Minibinder variants against an anti-sigma factor antagonist

Target, an anti-sigma factor antagonist from Eubacteriales: MAKTEKQEEQADQENQANRPVRLLLHENTLTAVISGEIDHHSACEIREIIDMTAMRVRPEELVLDFGAVHFMDSSGVGLILGRCKMMEIWHGHVTIQNMPQKLERIVSLAGLHELCEFRKVDVKHESAE

Starting minibinder: SDPEKLIPFYKRWAAEVAGKSKELTDAALELIGVLEEARRKGFTYKSFDKFSAALDKVLIAADRYSQ

Computed backbone of the complex, before any changes:
């Protein structure tokens, strides 16, 4: 039931199933759920998808959710920094959500904890699929 | 959420590793330079590409230092 309802409710997002990121908009928060690997090629596609909506909507908060990301190189850090700079245009902010522990080394060396708020969300039931 | 806030972070870090690893110090200084140039000229996709390349050098140097 949850799978069927989410697929029907997100029919447009199902057309985006081949994309490395899925967008959810609720009130003044745009959430980008990123999945797979972030490298130089996929980072370009991810930023284009996020920016297309974010530039139009100008949300107060952009949440970048990394819970389904299993690999990220330095281009992923550049992706985050670019979104931080974009959000400054309308005085919004970027929150990093569910960053996997295995990626913490690059996060720490890049200084991202100095730049962004980090948050964890319990996803036991919301991501049953 | 201002990438320029990373400049003082890297400056502190470069000072902490000075005298411990020249490679790591030099990589950190290059990263600072990339951010300072971007601040002066404005941030572009090229700026973030340069940042990524400089960060790769930091990651390599940090890995060697911890070995």
């Amino acid at each position: 039931m949850a799978k069927t309802e989410k697929q029907e409710e997100q029919a447009d997002q199902e057309n985006q199933a081949n994309r490395p990121v899925r967008l959810l908009l609720h009130e003044n928060t745009l959430t980008a759920v990123i999945s797979g690997e972030i490298d130089h090629h996929s980072a370009c596609e991810i930023r284009e998808i996020i920016d297309m909506t974010a530039m139009r909507v100008r949300p107060e908060e952009l949440v970048l959710d990394f819970g389904a990301v299993h690999f990220m190189d330095s281009s992923g850090v550049g992706l985050i920094l670019g979104r931080c700079k974009m959000m400054e245009i309308w005085h919004g902010h970027v929150t990093i959500q569910n960053m996997p522990q295995k990626l913490e080394r690059i996060v720490s060396l890049a200084g991202l904890h100095e730049l962004c708020e980090f948050r964890k969300v319990d996803v036991k039931h919301e991501s049953a699929e | 959420s201002d990438p320029e806030k990373l400049i003082p972070f890297y400056k502190r870090w470069a000072a902490e590793v000075a005298g411990k690893s020249k490679e790591l110090t030099d990589a950190a200084l290059e990263l600072i330079g990339v951010l300072e140039e971007a601040r002066r000229k404005g941030f572009t996709y090229k700026s973030f590409d340069k940042f990524s390349a400089a960060l790769d050098k930091v990651l390599i140097a940090a890995d060697r230092y911890s070995q």

The site on the target is mostly helical. Val77, Leu81, Ile106, Leu109 and Ala110 form a nonpolar surface, with Gly78 and Gly82 alongside and the charged Arg47, Arg83, Lys85, Arg105 and Glu114 around it. The binder meets it with helix 1, helix 3 and the loop residue Phe43. All structures and binding effects here are predicted by computation, and none has been measured. Each candidate is compared with the parent sequence, the best design up to that point.

The first candidate changes Asp56 to Gly in helix 3, where the aspartate hydrogen-bonds to target Ser74. Predicted binding is far weaker. The binder cannot be placed reliably, so no contacts can be read. In this sequence, losing the hydrogen bond or loosening the helix with glycine may be more than the interface can absorb.

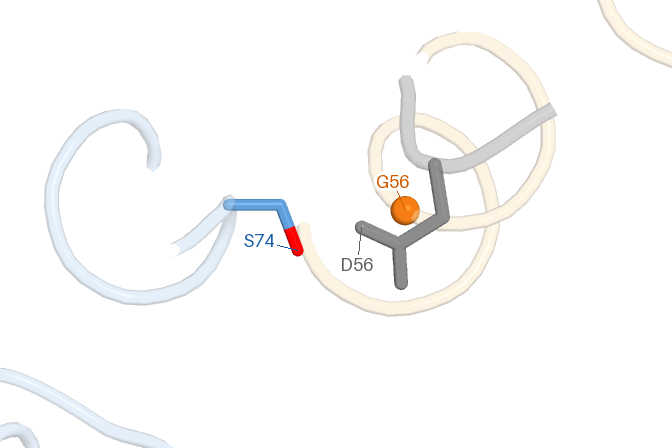
Asp56 to Gly beside target Ser74, with the old side chain in gray, the new residue in orange and the target in blue. Dashes in these pictures mark polar contacts in a single prediction; a bond that most other predictions lack is treated as absent in the text.

Glu4 to Gly alters a helix 1 residue that forms a salt bridge with target Lys85. This candidate comes out behind in the prediction. Gly4 has no lasting contact, and binder Asp2 also loses its bridge to that lysine. New contacts with target Leu109 and Leu115 apparently do not make up the difference.

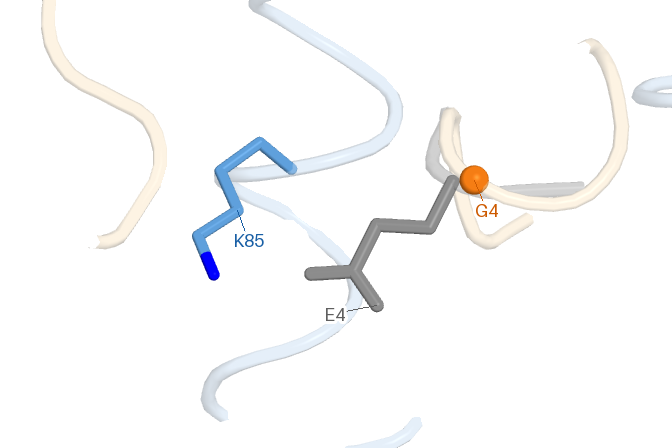
Glu4 to Gly, shown with target Lys85.

Arg12 to Lys and Asp56 to Leu come together. The arginine, in helix 1, pairs with target Glu114, while the aspartate bonds to target Ser74. Predicted affinity decreases sharply, and no trustworthy arrangement of the complex emerges. Leucine cannot hydrogen-bond through its side chain, which may contribute, but the mutations are not separated here.

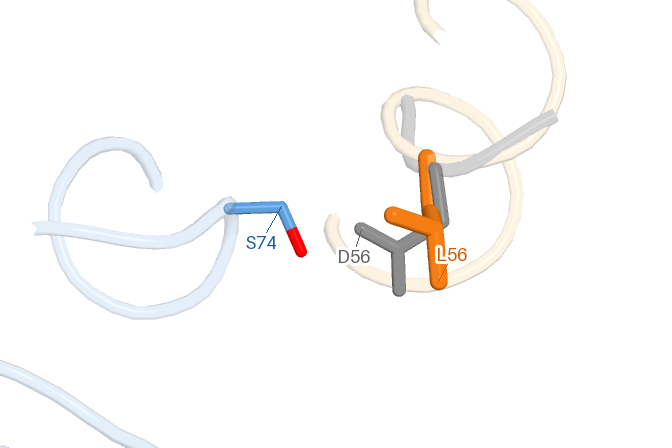
Asp56 to Leu near target Ser74, with the candidate laid onto the parent's pose.

Phe43 to Ala shortens the loop residue that rests against target Lys85. The candidate is predicted to bind much more weakly. Alanine only grazes the lysine, and the binder's N-terminus loses contacts with target Cys84, Lys85 and Val94. The ring probably helps seat this whole edge of the interface.

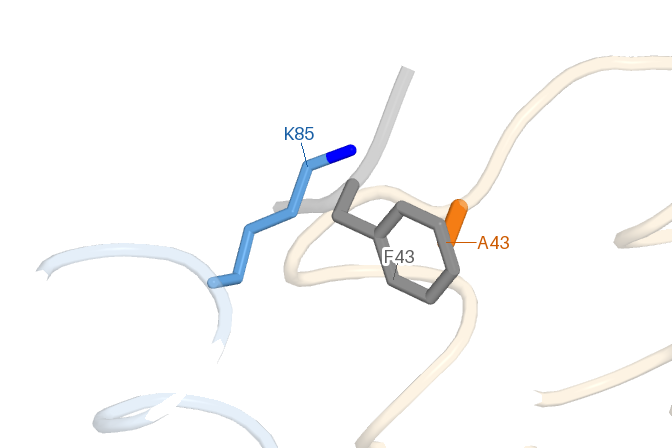
Phe43 to Ala next to target Lys85.

In helix 3, Phe48 to His replaces a ring lying on target Leu81 and Gly82. The prediction puts this candidate far behind. Its placement is too uncertain for contacts to explain the result, though histidine may give up nonpolar packing without supplying a favorable charge.

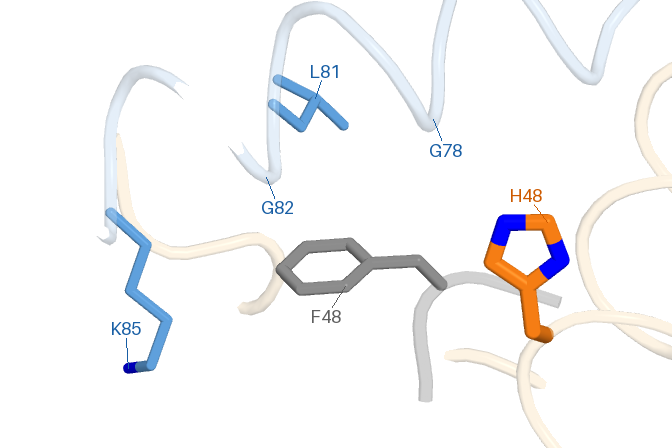
Phe48 to His among target Gly78, Leu81, Gly82 and Lys85.

Tyr10 to Asp changes a helix 1 residue that both touches target Ala110 and hydrogen-bonds to its backbone. Predicted binding is much weaker, with no dependable binding geometry. A short, charged side chain is likely a poor substitute for a ring that can reach the backbone across nonpolar surface.

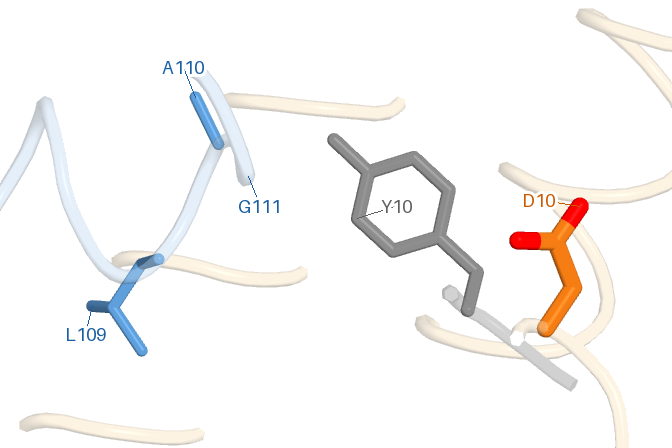
Tyr10 to Asp by target Leu109, Ala110 and Gly111, with the candidate superimposed on the parent's pose.

Ser52 to Asp falls in helix 3, where the serine sits against target Ser74 and hydrogen-bonds to it and to the backbone of Ser75. This candidate is predicted to bind far worse. Aspartate bonds to target His40 and Ser74, but the Ser75 backbone bond disappears, as do some contacts at the binder's N-terminus. Fitting a larger, charged group into this spot may cost more than its bonds return.

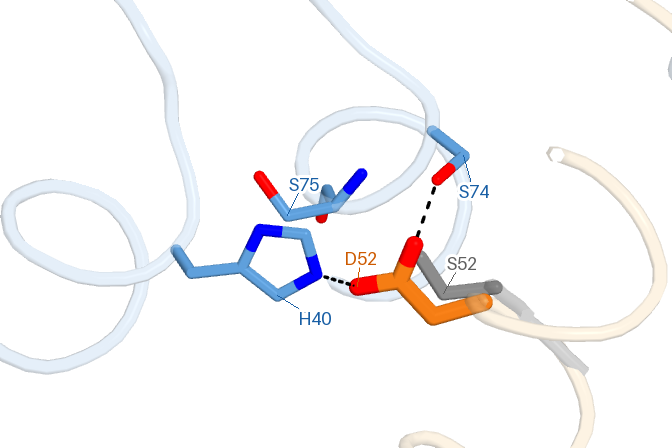
Ser52 to Asp with target His40, Ser74 and Ser75.

Phe48 to Glu returns to the ring on target Leu81 and Gly82. Predicted affinity increases greatly, and this candidate becomes the parent sequence. The glutamate lies over target Gly78 and Gly82 and forms salt bridges with target Arg47 and Arg83. The glycines presumably leave it room to reach positive charges that phenylalanine could not pair with. Elsewhere, binder Phe43 picks up target Leu81, and binder Arg12 loses its bridge to target Glu114.

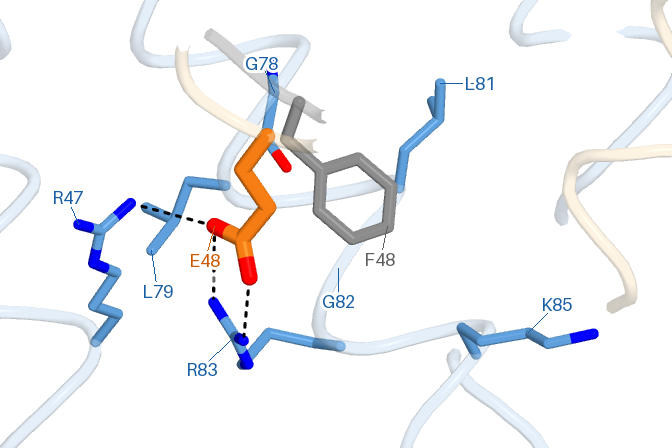
Phe48 to Glu amid target residues including Arg47, Gly78, Gly82 and Arg83.

Tyr45 to Asp replaces a helix 3 side chain that leans on target Arg47 and hydrogen-bonds to target Asp51. Predicted binding is weaker. The new aspartate makes a salt bridge with the arginine but gives up the hydrogen bond, suggesting that a neutral tyrosine better serves these oppositely charged neighbors.

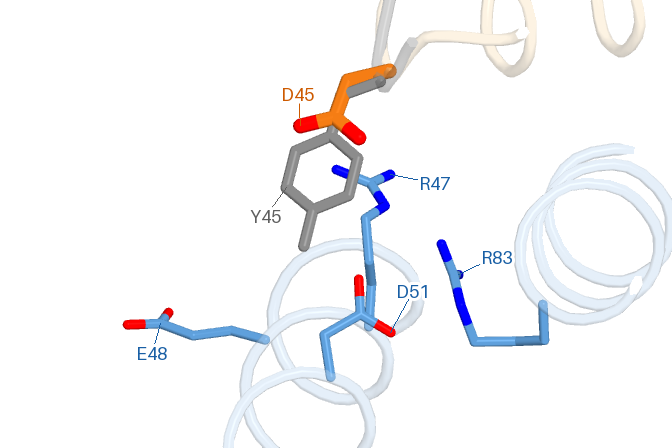
Tyr45 to Asp facing the target's Arg47, Glu48, Asp51 and Arg83.

Farther along helix 3, Asp63 to Phe changes the salt-bridge partner of target Arg105. Predicted affinity is about the same, and the parent sequence stays. Phe63 finds no regular partner, while binder Phe51 gains contact with target Gly78. The bridge seems to add little, perhaps because it is exposed to water.

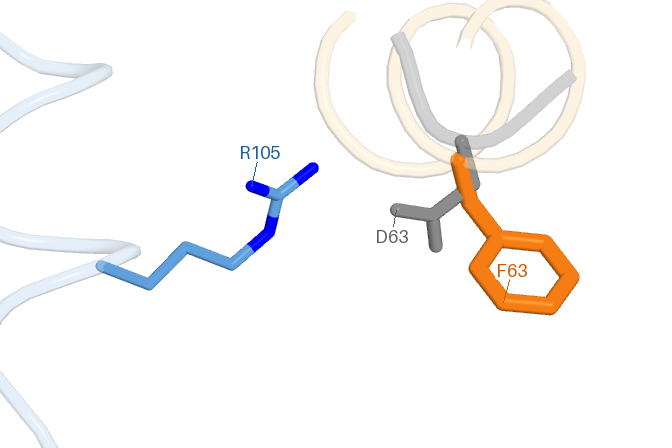
Asp63 to Phe near target Arg105.

The next candidate combines Asp2 to Ala with Asp56 to Gly. Binder Asp2 bridges to target Lys85 and touches target Glu88, and binder Asp56 bonds to target Ser74. The pair comes out ahead in the prediction, and both mutations carry forward. Ala2 hydrogen-bonds through its backbone to target Glu88, Gly56 scarcely reaches Ser74, and binder Glu4 loses its bridge to the lysine. Removing an acid beside Glu88 may help, though neither mutation can be credited alone. Gly56 fared badly in the starting sequence, so its effect may depend on context, such as anchoring by binder Glu48.

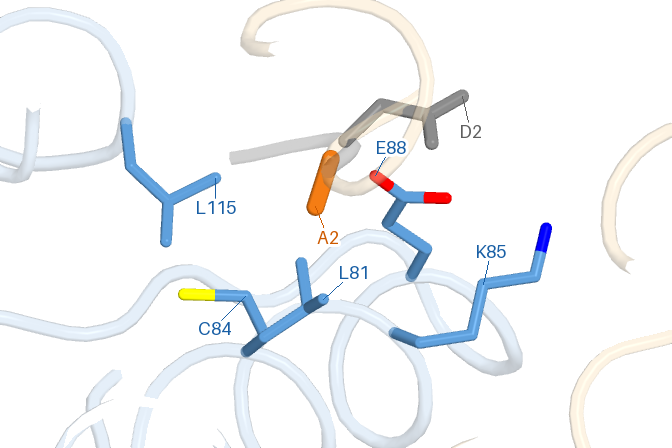
Asp2 to Ala with target Leu81, Cys84, Lys85, Glu88 and Leu115.

Phe9 to Tyr adds a hydroxyl to a helix 1 ring that contacts target Gly111 and Glu114. Predicted binding is essentially unchanged, and the mutation is not kept. Tyrosine bonds to the backbone of target Ser108 and Leu109 but leaves Glu114. The new bonds may merely replace those these groups would make with water.

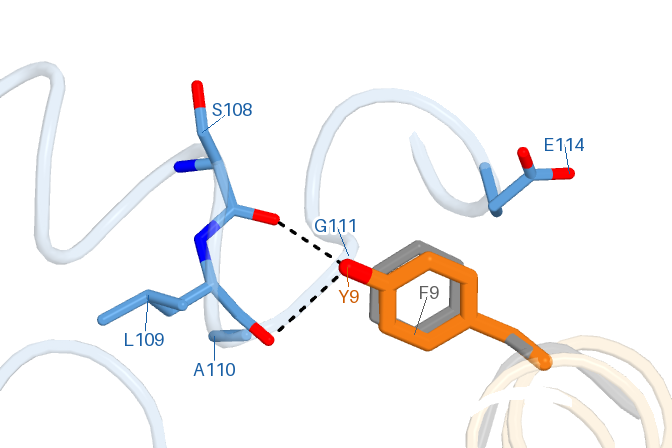
Phe9 to Tyr alongside target Ser108, Leu109, Gly111 and Glu114.

Ala2 to Tyr is paired with Glu48 to Tyr. The alanine's backbone bonds to target Glu88, and the binder's glutamate covers target Gly78 and bridges to Arg47 and Arg83. This candidate is predicted to bind much worse. Tyr2 settles on target Leu81 and Leu115, Tyr48 touches only target Gly82, and binder Phe43 loses target Leu81 and Gly82. The missing salt bridges are a likely cause, although bulk at position 2 could also matter.

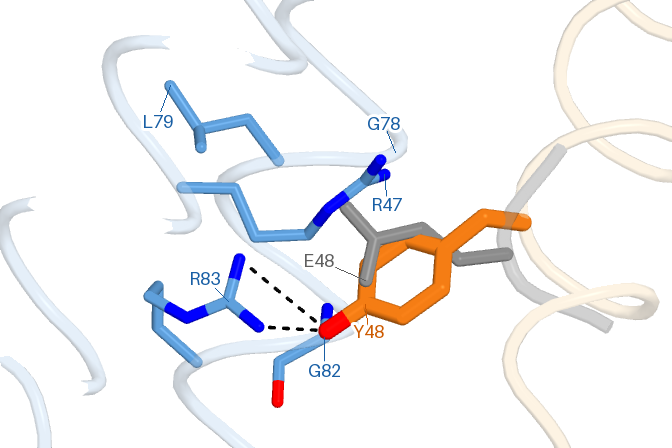
Glu48 to Tyr by target Arg47, Gly78, Gly82 and Arg83.

Glu48 to Lys and Leu59 to Ala change, respectively, the partner of the target's arginines and a helix 3 residue nestled against target Ser74, Ile106 and Leu109. Predicted affinity decreases steeply. The binder docks differently, with Lys48 at target Glu114 and Ala59 at target Leu81. Charge repulsion and lost nonpolar contact could each disfavor the original arrangement.

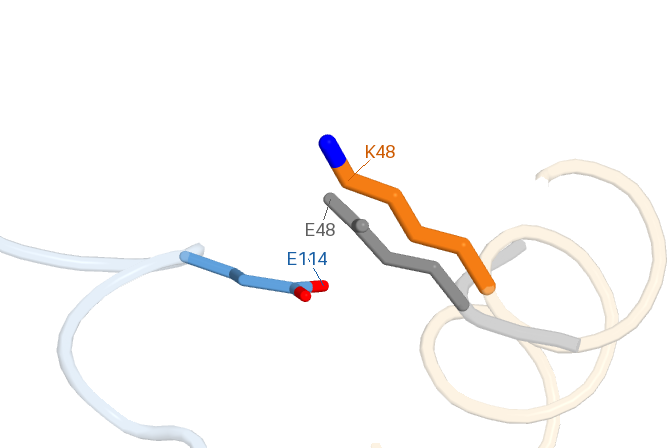
Glu48 to Lys near target Glu114, with the parent binder laid onto the new pose.

Phe51 to His alters a helix 3 ring that covers target Val77, Gly78 and Leu81. The candidate is predicted to bind more weakly. Histidine keeps the valine and leucine contacts but loses the glycine, and its smaller, more polar ring probably suits this greasy patch less well.

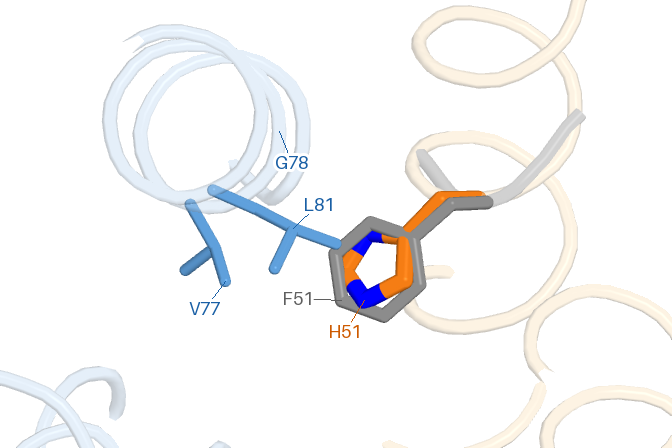
Phe51 to His over target Val77, Gly78 and Leu81.

Leu6 to Tyr comes with Asp49 to His. In the parent sequence, the helix 1 leucine touches target Leu81, Gly111 and Leu115, and the helix 3 aspartate bridges to target Arg47. Predicted binding is far weaker. Tyr6 loses the glycine contact, His49 just brushes target His40, and binder Glu48 no longer lies against the arginine. The lost charge pair, a poor fit for the larger ring, or both may be responsible.

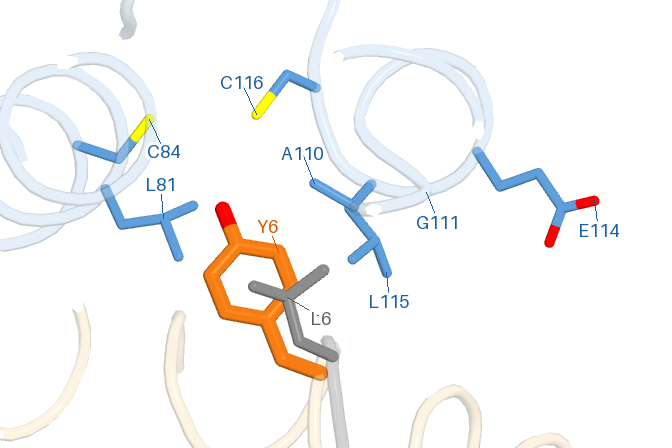
Leu6 to Tyr among target residues including Leu81, Gly111 and Leu115.

Ala28 to Leu is in helix 2, where the alanine has no persistent contact with the target. This candidate is predicted to bind more tightly and becomes the parent sequence. Leucine makes no such contact either, so the interface does not explain the gain. It may improve packing within the binder itself.

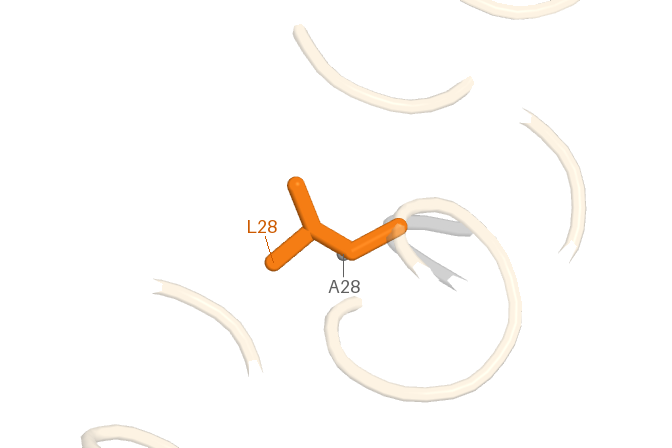
Ala28 to Leu, with no target residue close enough to draw.

Tyr45 to Asp is now combined with Leu59 to Gln. The tyrosine engages target Arg47 and Asp51, and the leucine meets target Ser74, Ile106 and Leu109. The pair comes out behind in the prediction. Asp45 bridges to the arginine but sits near the like charge of target Asp51, while Gln59 holds a polar group against target Ile106 and Leu109. Asp45 was already unfavorable alone, so the glutamine's share is unclear.

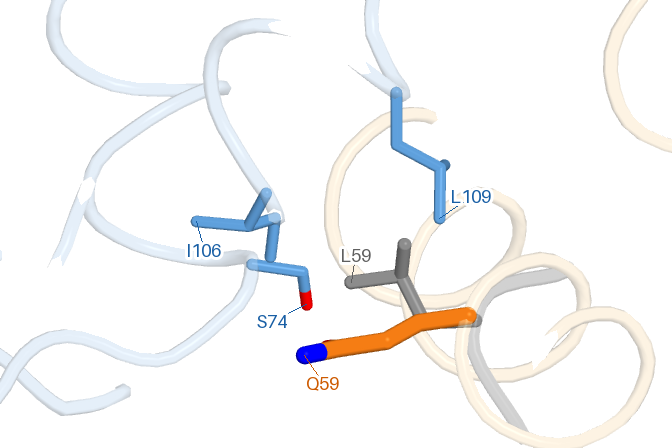
Leu59 to Gln with target Ser74, Ile106 and Leu109.

Phe9 to Asn replaces the ring beside target Gly111 and Glu114 with a small amide. Predicted affinity holds about level, and the parent sequence is retained. Asn9 only skims target Leu109, Ala110 and Gly111. Together with the tyrosine result, this suggests that position 9 contributes little.

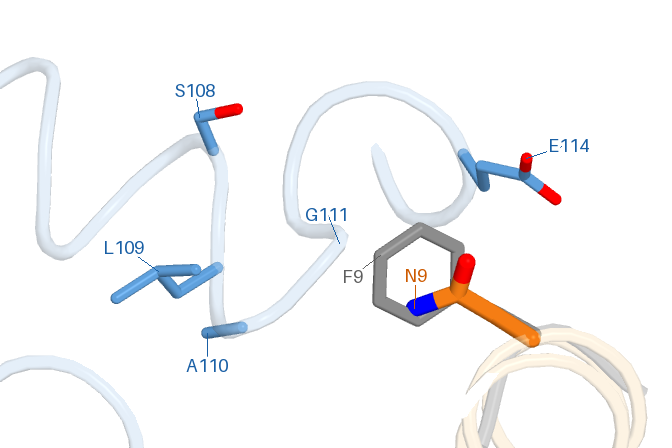
Phe9 to Asn near target Leu109, Ala110, Gly111 and Glu114.

The best design overall carries Asp2 to Ala, Ala28 to Leu, Phe48 to Glu and Asp56 to Gly. Its interface is modelled with confidence, and it is predicted to bind far better than the start.

Final sequence: SAPEKLIPFYKRWAAEVAGKSKELTDALLELIGVLEEARRKGFTYKSEDKFSAALGKVLIAADRYSQ

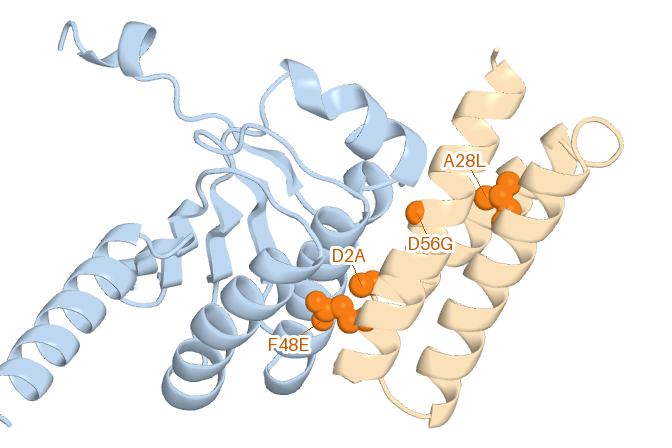
The whole final complex, with the target in pale blue, the binder in pale orange and side chains that differ from the start as orange spheres.

Against this target, the predictions most clearly favor glutamate at binder position 48, reaching across target Gly78 and Gly82 to Arg47 and Arg83, with binder Asp49 also pairing with Arg47. They favor phenylalanine at binder positions 43 and 51 around target Leu81, tyrosines that both pack and hydrogen-bond at 10 and 45, and a small serine at 52 against target Ser74. Binder Leu6, Trp13, Leu55 and Leu59 cover the remaining nonpolar surface, although none is tested alone. Leucine is preferred at binder position 28, and Ala2 with Gly56 is favored as a pair once the binder has Glu48. Binder positions 9 and 63 tolerate the changes tried.

The predictions argue against histidine at binder positions 48 or 51, aspartate at 10, 45 or 52, and trimming Phe43. Tyrosine and lysine at 48 are also suspect, as is glycine at 4 or 56 in an otherwise unchanged starting sequence. They favor adding charge where it can reach an opposite charge while preserving the packing and hydrogen bonds around it.